Q: A phenylalanine sits on a strand of the target, two places from an arginine. What protein presents it, and what binder faces it?

A: The target is a DUF4232 domain-containing protein from Williamsia sterculiae, possibly just one domain of it, and the binder is a helical minibinder. All structures and binding effects here are model predictions, so experiments could disagree.

Q: I have the target as: MTACGSDTSSSSAAPTPVTETVTSTRPAAPDPSTEDSSGGTTATITTTGGDGERCSARDLTGRVRETPNNAAGTTSVELVFINTSGRTCTLHGFPGVSFVGDGNGTQIGAPARRTSGDNDQTITLRANERGTSTVQIAQARNYPDATCRPHQVDGFRVYPPNDTASLFIRYSSATGCESSDVSLLKVTALNG

The starting binder is: QSYYDYLSKYLLENLERFIEKNNLTEEQTETILKEFVSAFQKFYREFMEKFGDNEEYSEEEIMELFENAFYSQILEGMMEKVRELARRNQ

Computed backbone of the complex, before any changes:
């Protein structure tokens, strides 16, 4: 009898949004990878190598700006990040992006894959300045329902590059897939 | 109707629905709602002081940015507290 399989799609590991300590097992956002850029010209303008030079999720807020008339089967949106803190900070690399739903931050499906292409740019945000990243969203209806297991989403959970804290950005115009085998999302690196 | 009143009502109603689904006691509910009101007032003042005069964004865009920031920094933590309290009540 019995195939009592467990669902092993384990859901996420997630930190709580206000504390850095891990208390929750939420998102499987990709680790912010360190680009190494240990040298590079921009290294001279990053502040002293340590703390306070990168934007943290707590320095930022964001919104979606939809682009008009996307291709059939795919929608592109911009994630616009605004520095609402009182300090200047920098962003370099790809944000981690996942859909969340159920009104409680539960990750729905696989995190975004990174787009390929040139992306080595550090942007510097003074107070109230902004950066953007584009998310390309495949439509869930491109997949059979049994494959996707469609699920309503509330928006995105977004990790700035190299950060373990995240933002929520509301966007409920899409349908996600519960299956982590279906990859709906691609994300670009941040651009100014 | 002012944007303060709209935002506070909208976000509070979201929290209230979440509390209802989790069957908190009246005392627990009152405590969480008092914390919400205090946190909302402080966060609104501080956010608008830093960002509210930004001319690059319409008032609607500023409200959206506020909502996302408040959700990220405050509301998610309150929802986790509601879940924790609900577990104690079973």
């Amino acid at each position: 009898m019995t195939a009592c399989g467990s669902d092993t799609s384990s859901s996420s590991a997630a930190p709580t949004p206000v504390t850095e300590t891990v208390t929750s097992t939420r998102p499987a956002a990709p680790d912010p990878s360190t680009e190494d850029s240990s040298g590079g010209t921009t290294a001279t303008i990053t502040t002293t190598g340590g703390d306070g030079e990168r934007c943290s999720a707590r320095d930022l807020t964001g919104r979606v700006r939809e682009t008009p008339n996307n291709a059939a089967g795919t929608t592109s949106v911009e994630l616009v990040f605004i520095n609402t803190s009182g300090r200047t900070c920098t962003l370099h690399g790809f944000p981690g992006v996942s859909f969340v739903g159920d009104g409680n931050g539960t990750q729905i499906g696989a995190p975004a894959r990174r787009t390929s292409g040139d992306n080595d740019q550090t942007i510097t945000l003074r107070a109230n300045e902004r950066g953007t990243s584009t998310v390309q969203i495949a439509q869930a209806r491109n997949y059979p329902d049994a494959t996707c297991r469609p699920h309503q989403v509330d928006g995105f959970r977004v990790y700035p590059p190299n950060d373990t804290a995240s933002l929520f950005i509301r966007y409920s115009s899409a349908t996600g897939c519960e299956s982590s085998d279906v990859s709906l999302l691609k994300v670009t690196a941040l651009n100014g | 109707q002012s944007y303060y009143d709209y935002l506070s009502k909208y976000l509070l109603e979201n929290l209230e629905r979440f509390i209802e689904k989790n069957n908190l006691t009246e005392e627990q509910t009152e405590t969480i709602l008092k914390e919400f009101v205090s946190a909302f007032q402080k966060f609104y003042r501080e956010f608008m002081e830093k960002f509210g005069d930004n001319e690059e964004y319409s008032e609607e865009e500023i409200m959206e940015l506020f909502e996302n920031a408040f959700y990220s920094q405050i509301l998610e933590g309150m929802m986790e507290k509601v879940r924790e309290l609900a577990r104690r009540n079973q």

Edited residues are always the binder's, and the partners they touch are the target's. The first candidate combines Phe51→Ile and Asn68→Asp. Phe51, in helix 2, rests on Ile82, Thr84 and Asn128. Asn68, in helix 3, hydrogen-bonds to the backbone of Gly62 and Arg170 and touches Ile169. Does it retain less affinity than the start?

A: Yes, far less is predicted, with no reliable placement on the target. Aspartate lacks the amide's hydrogen-bond donor, and isoleucine covers less surface than phenylalanine; either could matter.

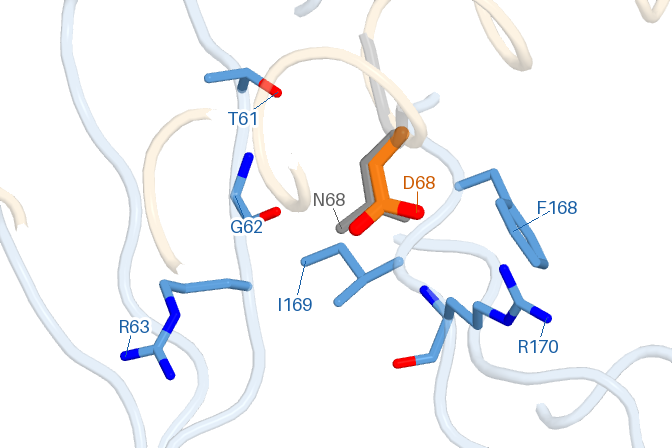
Asn68→Asp overlaid near target Gly62, Ile169 and Arg170, with the old side chain gray, the new one orange and target residues blue. Throughout, dashed lines are the polar contacts of just the one model drawn; the text follows the consensus of the predictions, so the two can differ.

Q: Tyr10, in helix 1, lies against Arg170 and hydrogen-bonds to it, while Glu61, in helix 3, forms a salt bridge with Arg63. After Tyr10→Glu and Glu61→Arg, how well does this binder bind?

A: Probably far less well; its position becomes uncertain. Arginine facing Arg63 may turn attraction into repulsion, though losing the tyrosine could also contribute.

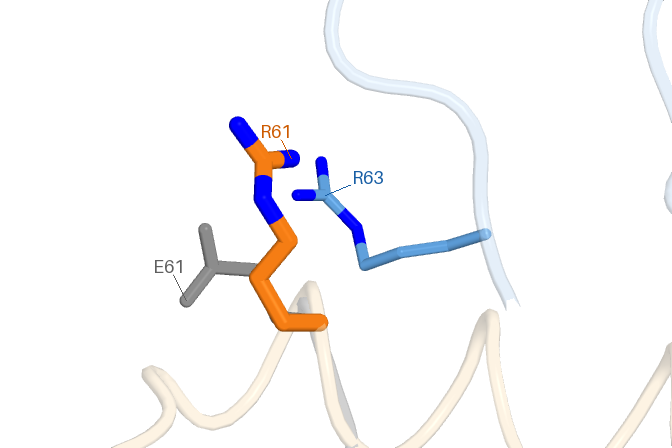
Glu61→Arg overlaid beside target Arg63.

Q: Tyr57, in a loop, leans on Ile82 and Arg130. What do Tyr57→Met and Asn68→Tyr do to binding?

A: They are predicted to weaken it greatly, leaving no trustworthy complex. Methionine gives up the flat ring, and tyrosine probably cannot reproduce Asn68's backbone bonds.

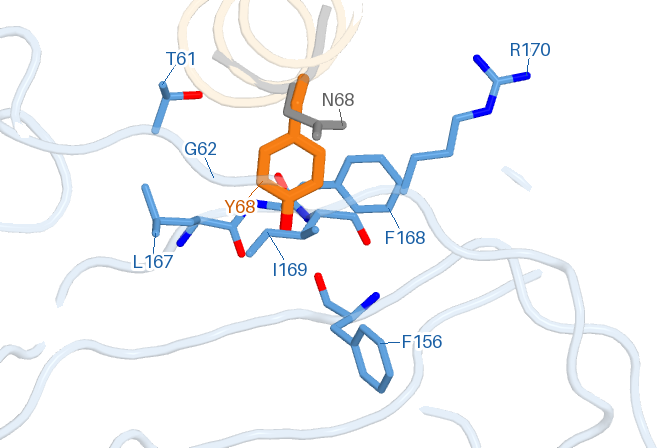
Asn68→Tyr overlaid near target Gly62, Ile169 and Arg170.

Q: In helix 3, Glu67 forms a salt bridge with Arg170 and Tyr71 touches Phe168. Does the variant with Glu67→Phe and Tyr71→Arg retain less affinity?

A: No, it is predicted to hold more, and becomes the running best. Phe67 lies against Phe168 and Arg170, while Arg71 touches Gly103 and Phe168 and forms a salt bridge with Asp154. The binder shifts, losing Tyr10's packing on Arg170 and Glu64's on Arg63. Aromatic packing and the new charge pair plausibly outweigh the losses, but their shares cannot be separated.

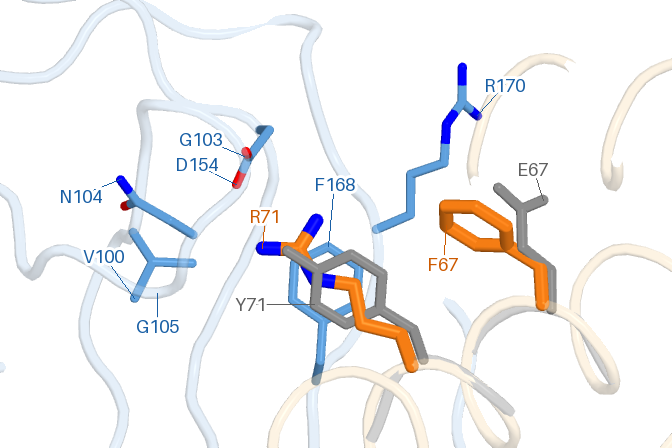
Glu67→Phe and Tyr71→Arg with target Gly103, Asp154, Phe168 and Arg170.

Q: Asn68 still bonds to the target's backbone, and its neighbor Ala69 started with a backbone hydrogen bond to Thr61. After Asn68→Ile and Ala69→Asn, how well does it bind?

A: Probably far less well than the running best, with no dependable docking. Isoleucine's side chain cannot hydrogen-bond, and asparagine may crowd Thr61.

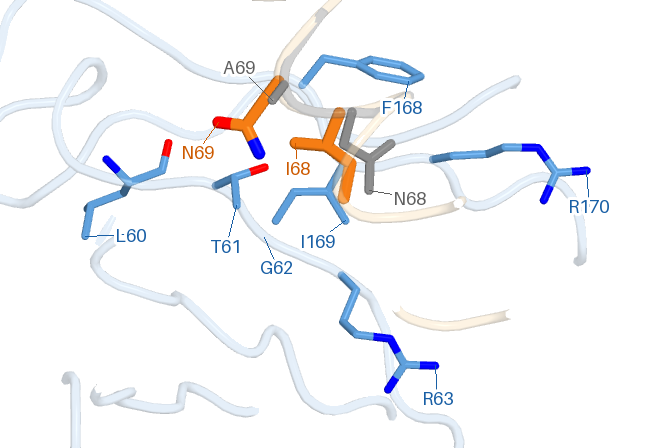
Asn68→Ile and Ala69→Asn overlaid near target Thr61, Gly62 and Arg170.

Q: Arg71 pairs with Asp154, and Glu76, further along helix 3, grazes Asn104 and Gly105. What do Arg71→Glu and Glu76→Tyr do to binding?

A: Predicted binding falls sharply, and the placement is unresolved. Glutamate would face the like charge of Asp154, and tyrosine's bulk may add to the cost.

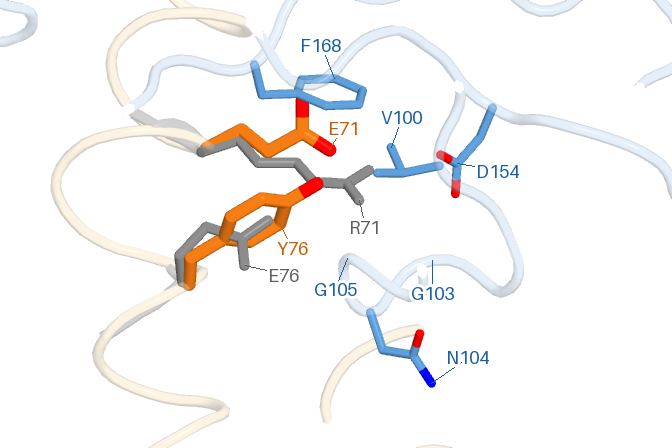
Arg71→Glu and Glu76→Tyr overlaid near target Asn104, Asp154 and Phe168.

Q: Phe18, in helix 1, rests on Asn104, and loop residue Glu56 just brushes Asn128. With Phe18→Glu and Glu56→Asp, is less affinity retained?

A: No, more is expected, and this becomes the running best, keeping Phe67 and Arg71. Glu18 hydrogen-bonds to Asn104, Asp56 forms a salt bridge with Arg130, and a shift brings Tyr57 against Arg130 again. Both polar target residues seem to gain better-matched partners, though neither edit appears alone.

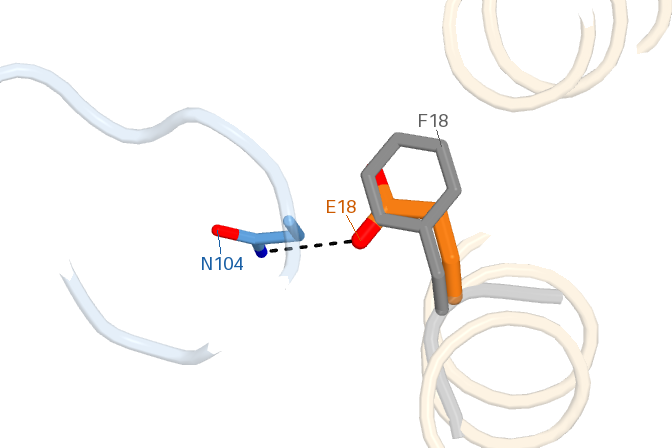
Phe18→Glu beside target Asn104, with the old binder overlaid on the new pose.

Q: Glu46, in helix 2, has no lasting target contact. Ser72, in helix 3, touches Leu167 and hydrogen-bonds to Phe168's backbone. After Glu46→Asp and Ser72→Thr, how well does it bind?

A: Probably far less well. Thr72 keeps both interactions, and the shifted binder even gains contacts from Leu65 to Thr61 and Gly62. The contacts do not explain the drop.

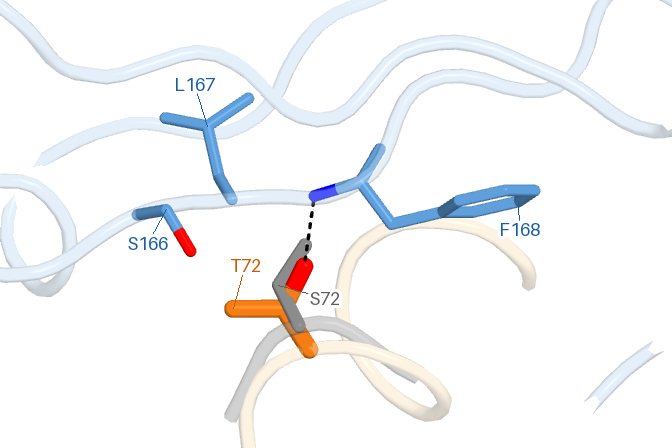
Ser72→Thr with target Ser166, Leu167 and Phe168.

Q: What does Ser72→Thr do alongside Glu55→Pro, at a loop position with no regular target partner?

A: The pair weakens predicted binding greatly. Thr72 again keeps serine's contacts, but the binder moves and Phe67 leaves Phe168. Threonine is common to both candidates, so its extra methyl may fit poorly, although proline could also distort the loop.

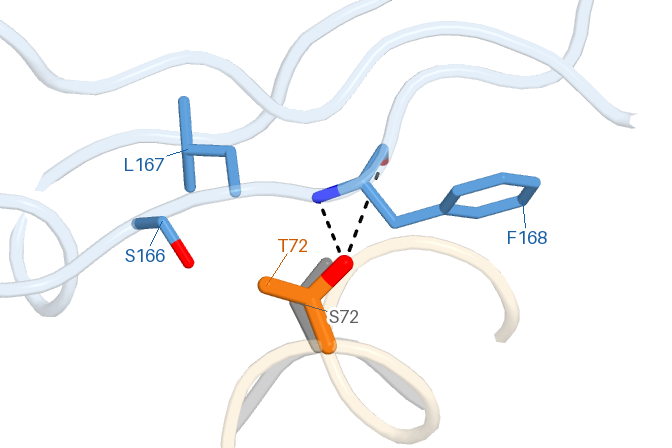
Ser72→Thr near target Leu167 and Phe168, with the old binder overlaid on the new pose.

Q: Glu61→Gln alters Arg63's salt-bridge partner, and Asn68→Phe alters the link to Gly62 and Arg170. Does this variant retain less affinity than the running best?

A: Yes, far less by prediction, and no convincing arrangement emerges. Glutamine lacks the charge, and phenylalanine lacks the hydrogen-bonding amide.

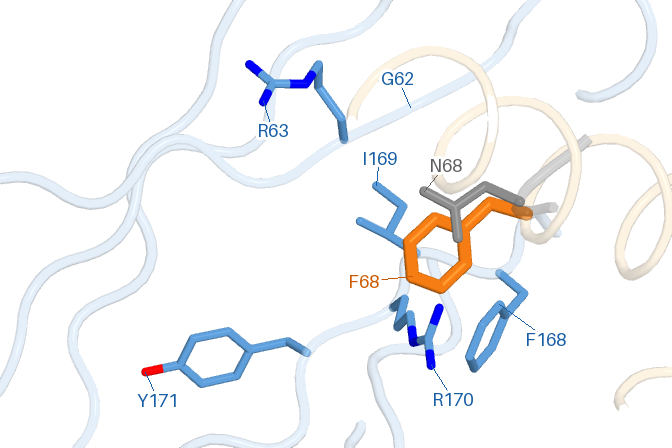
Asn68→Phe overlaid near target Gly62, Ile169 and Arg170.

Q: Lys21, in helix 1, skims Asn104, and Phe67 sits on Phe168 and Arg170. After Lys21→Phe and Phe67→Tyr, how well does it bind?

A: Probably far less well. Phe21 finds no steady partner, while Tyr67 keeps both of phenylalanine's. The binder shifts, however, parting its Asn14 from target Gly103 and breaking its Arg83's hydrogen bond to Asn104's backbone. Loosening from that target loop may be the cost.

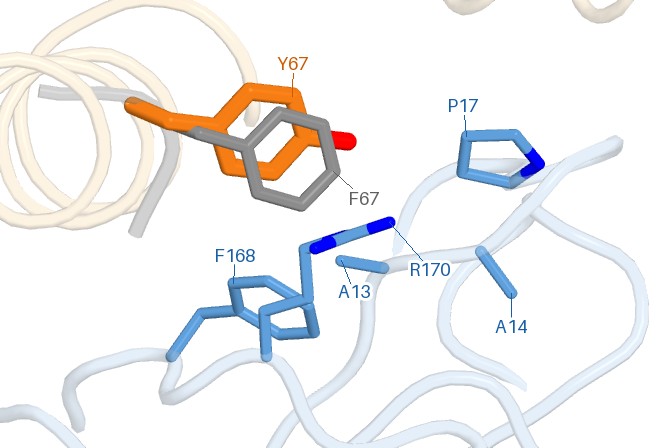
Phe67→Tyr with target Phe168 and Arg170, plus Ala13, Ala14 and Pro17.

Q: What does Phe67→Tyr do with Glu49→Arg, at a helix 2 position without steady target contact?

A: Predicted binding weakens, though less severely. Arg49 gains no partner and Tyr67 keeps its packing, but the same Asn14 and Arg83 contacts disappear. The repetition suggests that the added hydroxyl nudges the binder off the loop.

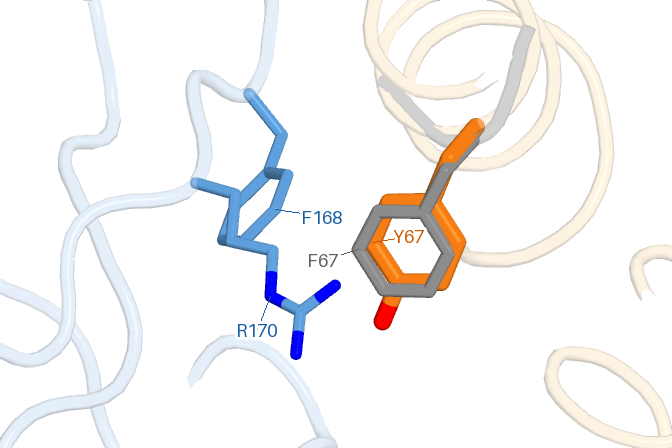
Phe67→Tyr against target Phe168 and Arg170.

Q: Tyr57 now touches Ile82 and Arg130 and hydrogen-bonds to the latter. Does Tyr57→His, together with Lys21→Phe near Asn104, retain less affinity?

A: Yes, far less is expected, with no settled position. Histidine's smaller ring may not span both partners, but Phe21 also appeared in an earlier large decline.

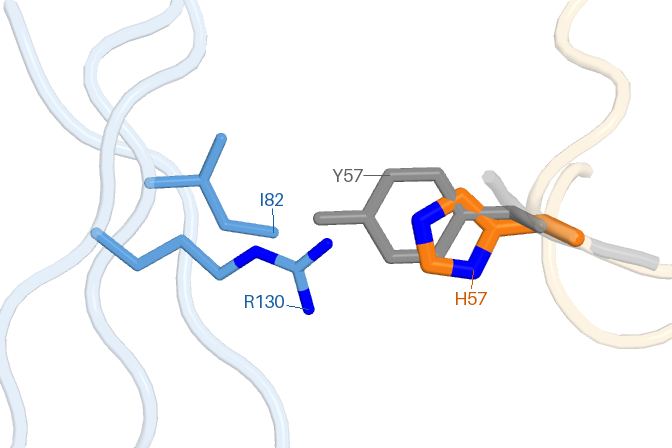
Tyr57→His overlaid near target Ile82 and Arg130.

Q: Ala69 nestles against Thr61, and Gln73, a helical turn away, lightly touches Arg58 and Leu60. After Ala69→Ser and Gln73→Ser, how well does it bind?

A: Probably far less well; the modelled complex is unreliable. Like asparagine earlier, serine puts a polar group where a methyl fitted. Two serines may also destabilize the helix.

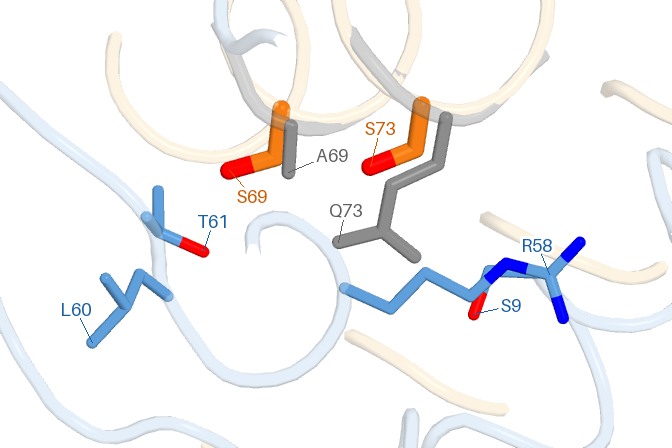
Ala69→Ser and Gln73→Ser overlaid near target Arg58, Leu60 and Thr61.

Q: Lys50, in helix 2, has no consistent partner, and Glu76 only brushes Asn104, Gly105 and Arg157. What do Lys50→Leu and Glu76→Ala do to binding?

A: They greatly weaken predicted binding and leave the placement in doubt. Such faint contacts do not account for that, though Glu76 may offer longer-range attraction to Arg157.

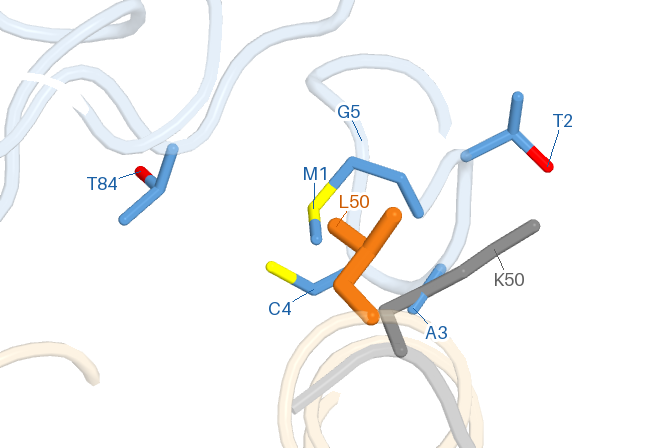
Lys50→Leu overlaid near target Thr84 and the target's first residues.

Q: Asn68→Glu changes the backbone-bonding residue, and Glu76→Asn changes the one near Arg157. Does this variant retain less affinity?

A: Yes, the prediction is far less, without a credible docked structure. Glutamate is longer than asparagine and lacks its donor, while Asn76 gives up a negative charge.

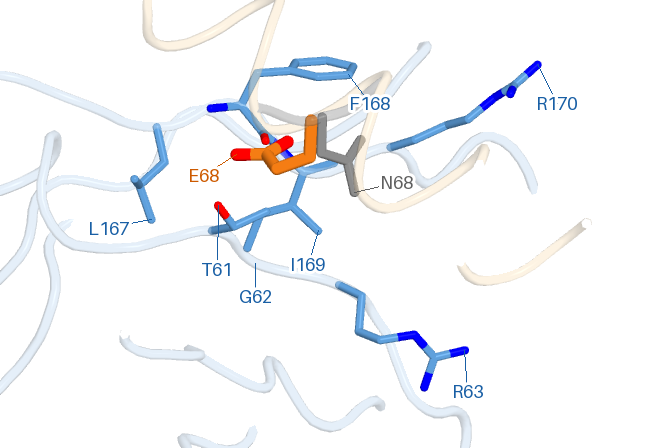
Asn68→Glu overlaid near target Gly62, Ile169 and Arg170.

Q: Which design is best overall?

A: The one carrying Phe18→Glu, Glu56→Asp, Glu67→Phe and Tyr71→Arg. It is predicted to bind far better than the start, with a confidently modelled interface.

Its sequence is: QSYYDYLSKYLLENLEREIEKNNLTEEQTETILKEFVSAFQKFYREFMEKFGDNEDYSEEEIMELFFNAFRSQILEGMMEKVRELARRNQ

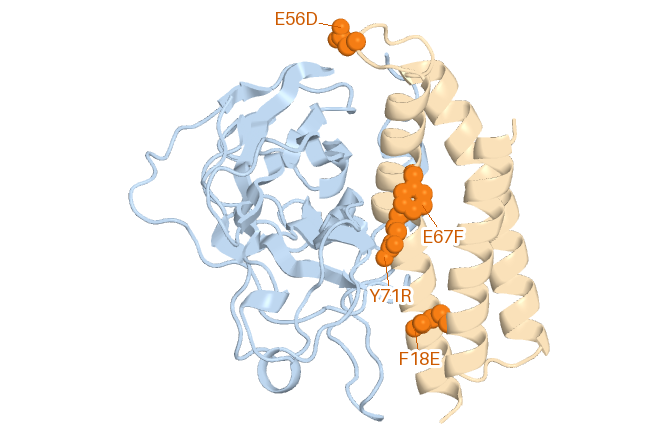
The final complex, with the target pale blue, the binder pale orange and the side chains that differ from the start as orange spheres.

Q: What does this target want from a binder?

A: The predictions favor a helix 3 that hydrogen-bonds to the target's backbone through compact side chains, Asn68 and Ser72. Around them, they favor phenylalanine at 67 against Phe168 and Arg170, a small alanine at 69 against Thr61, and Leu65 on Thr61, Arg63 and Ile82.

They also favor complementary charges: binder Arg71 for target Asp154, Glu61 and Glu64 for Arg63, and Asp56 for Arg130. At the edges, the binder's Tyr57 covers Ile82 and Arg130, Phe51 rests on Thr84, and Glu18 and Arg83 hydrogen-bond to Asn104.

They disfavor replacing Asn68, facing like charges together, and even small additions such as a methyl at 72 or a hydroxyl at 67 or 69. Candidates replacing Glu76 also fare poorly, for less clear reasons. Because every edit comes paired with another, each single-position preference remains an inference.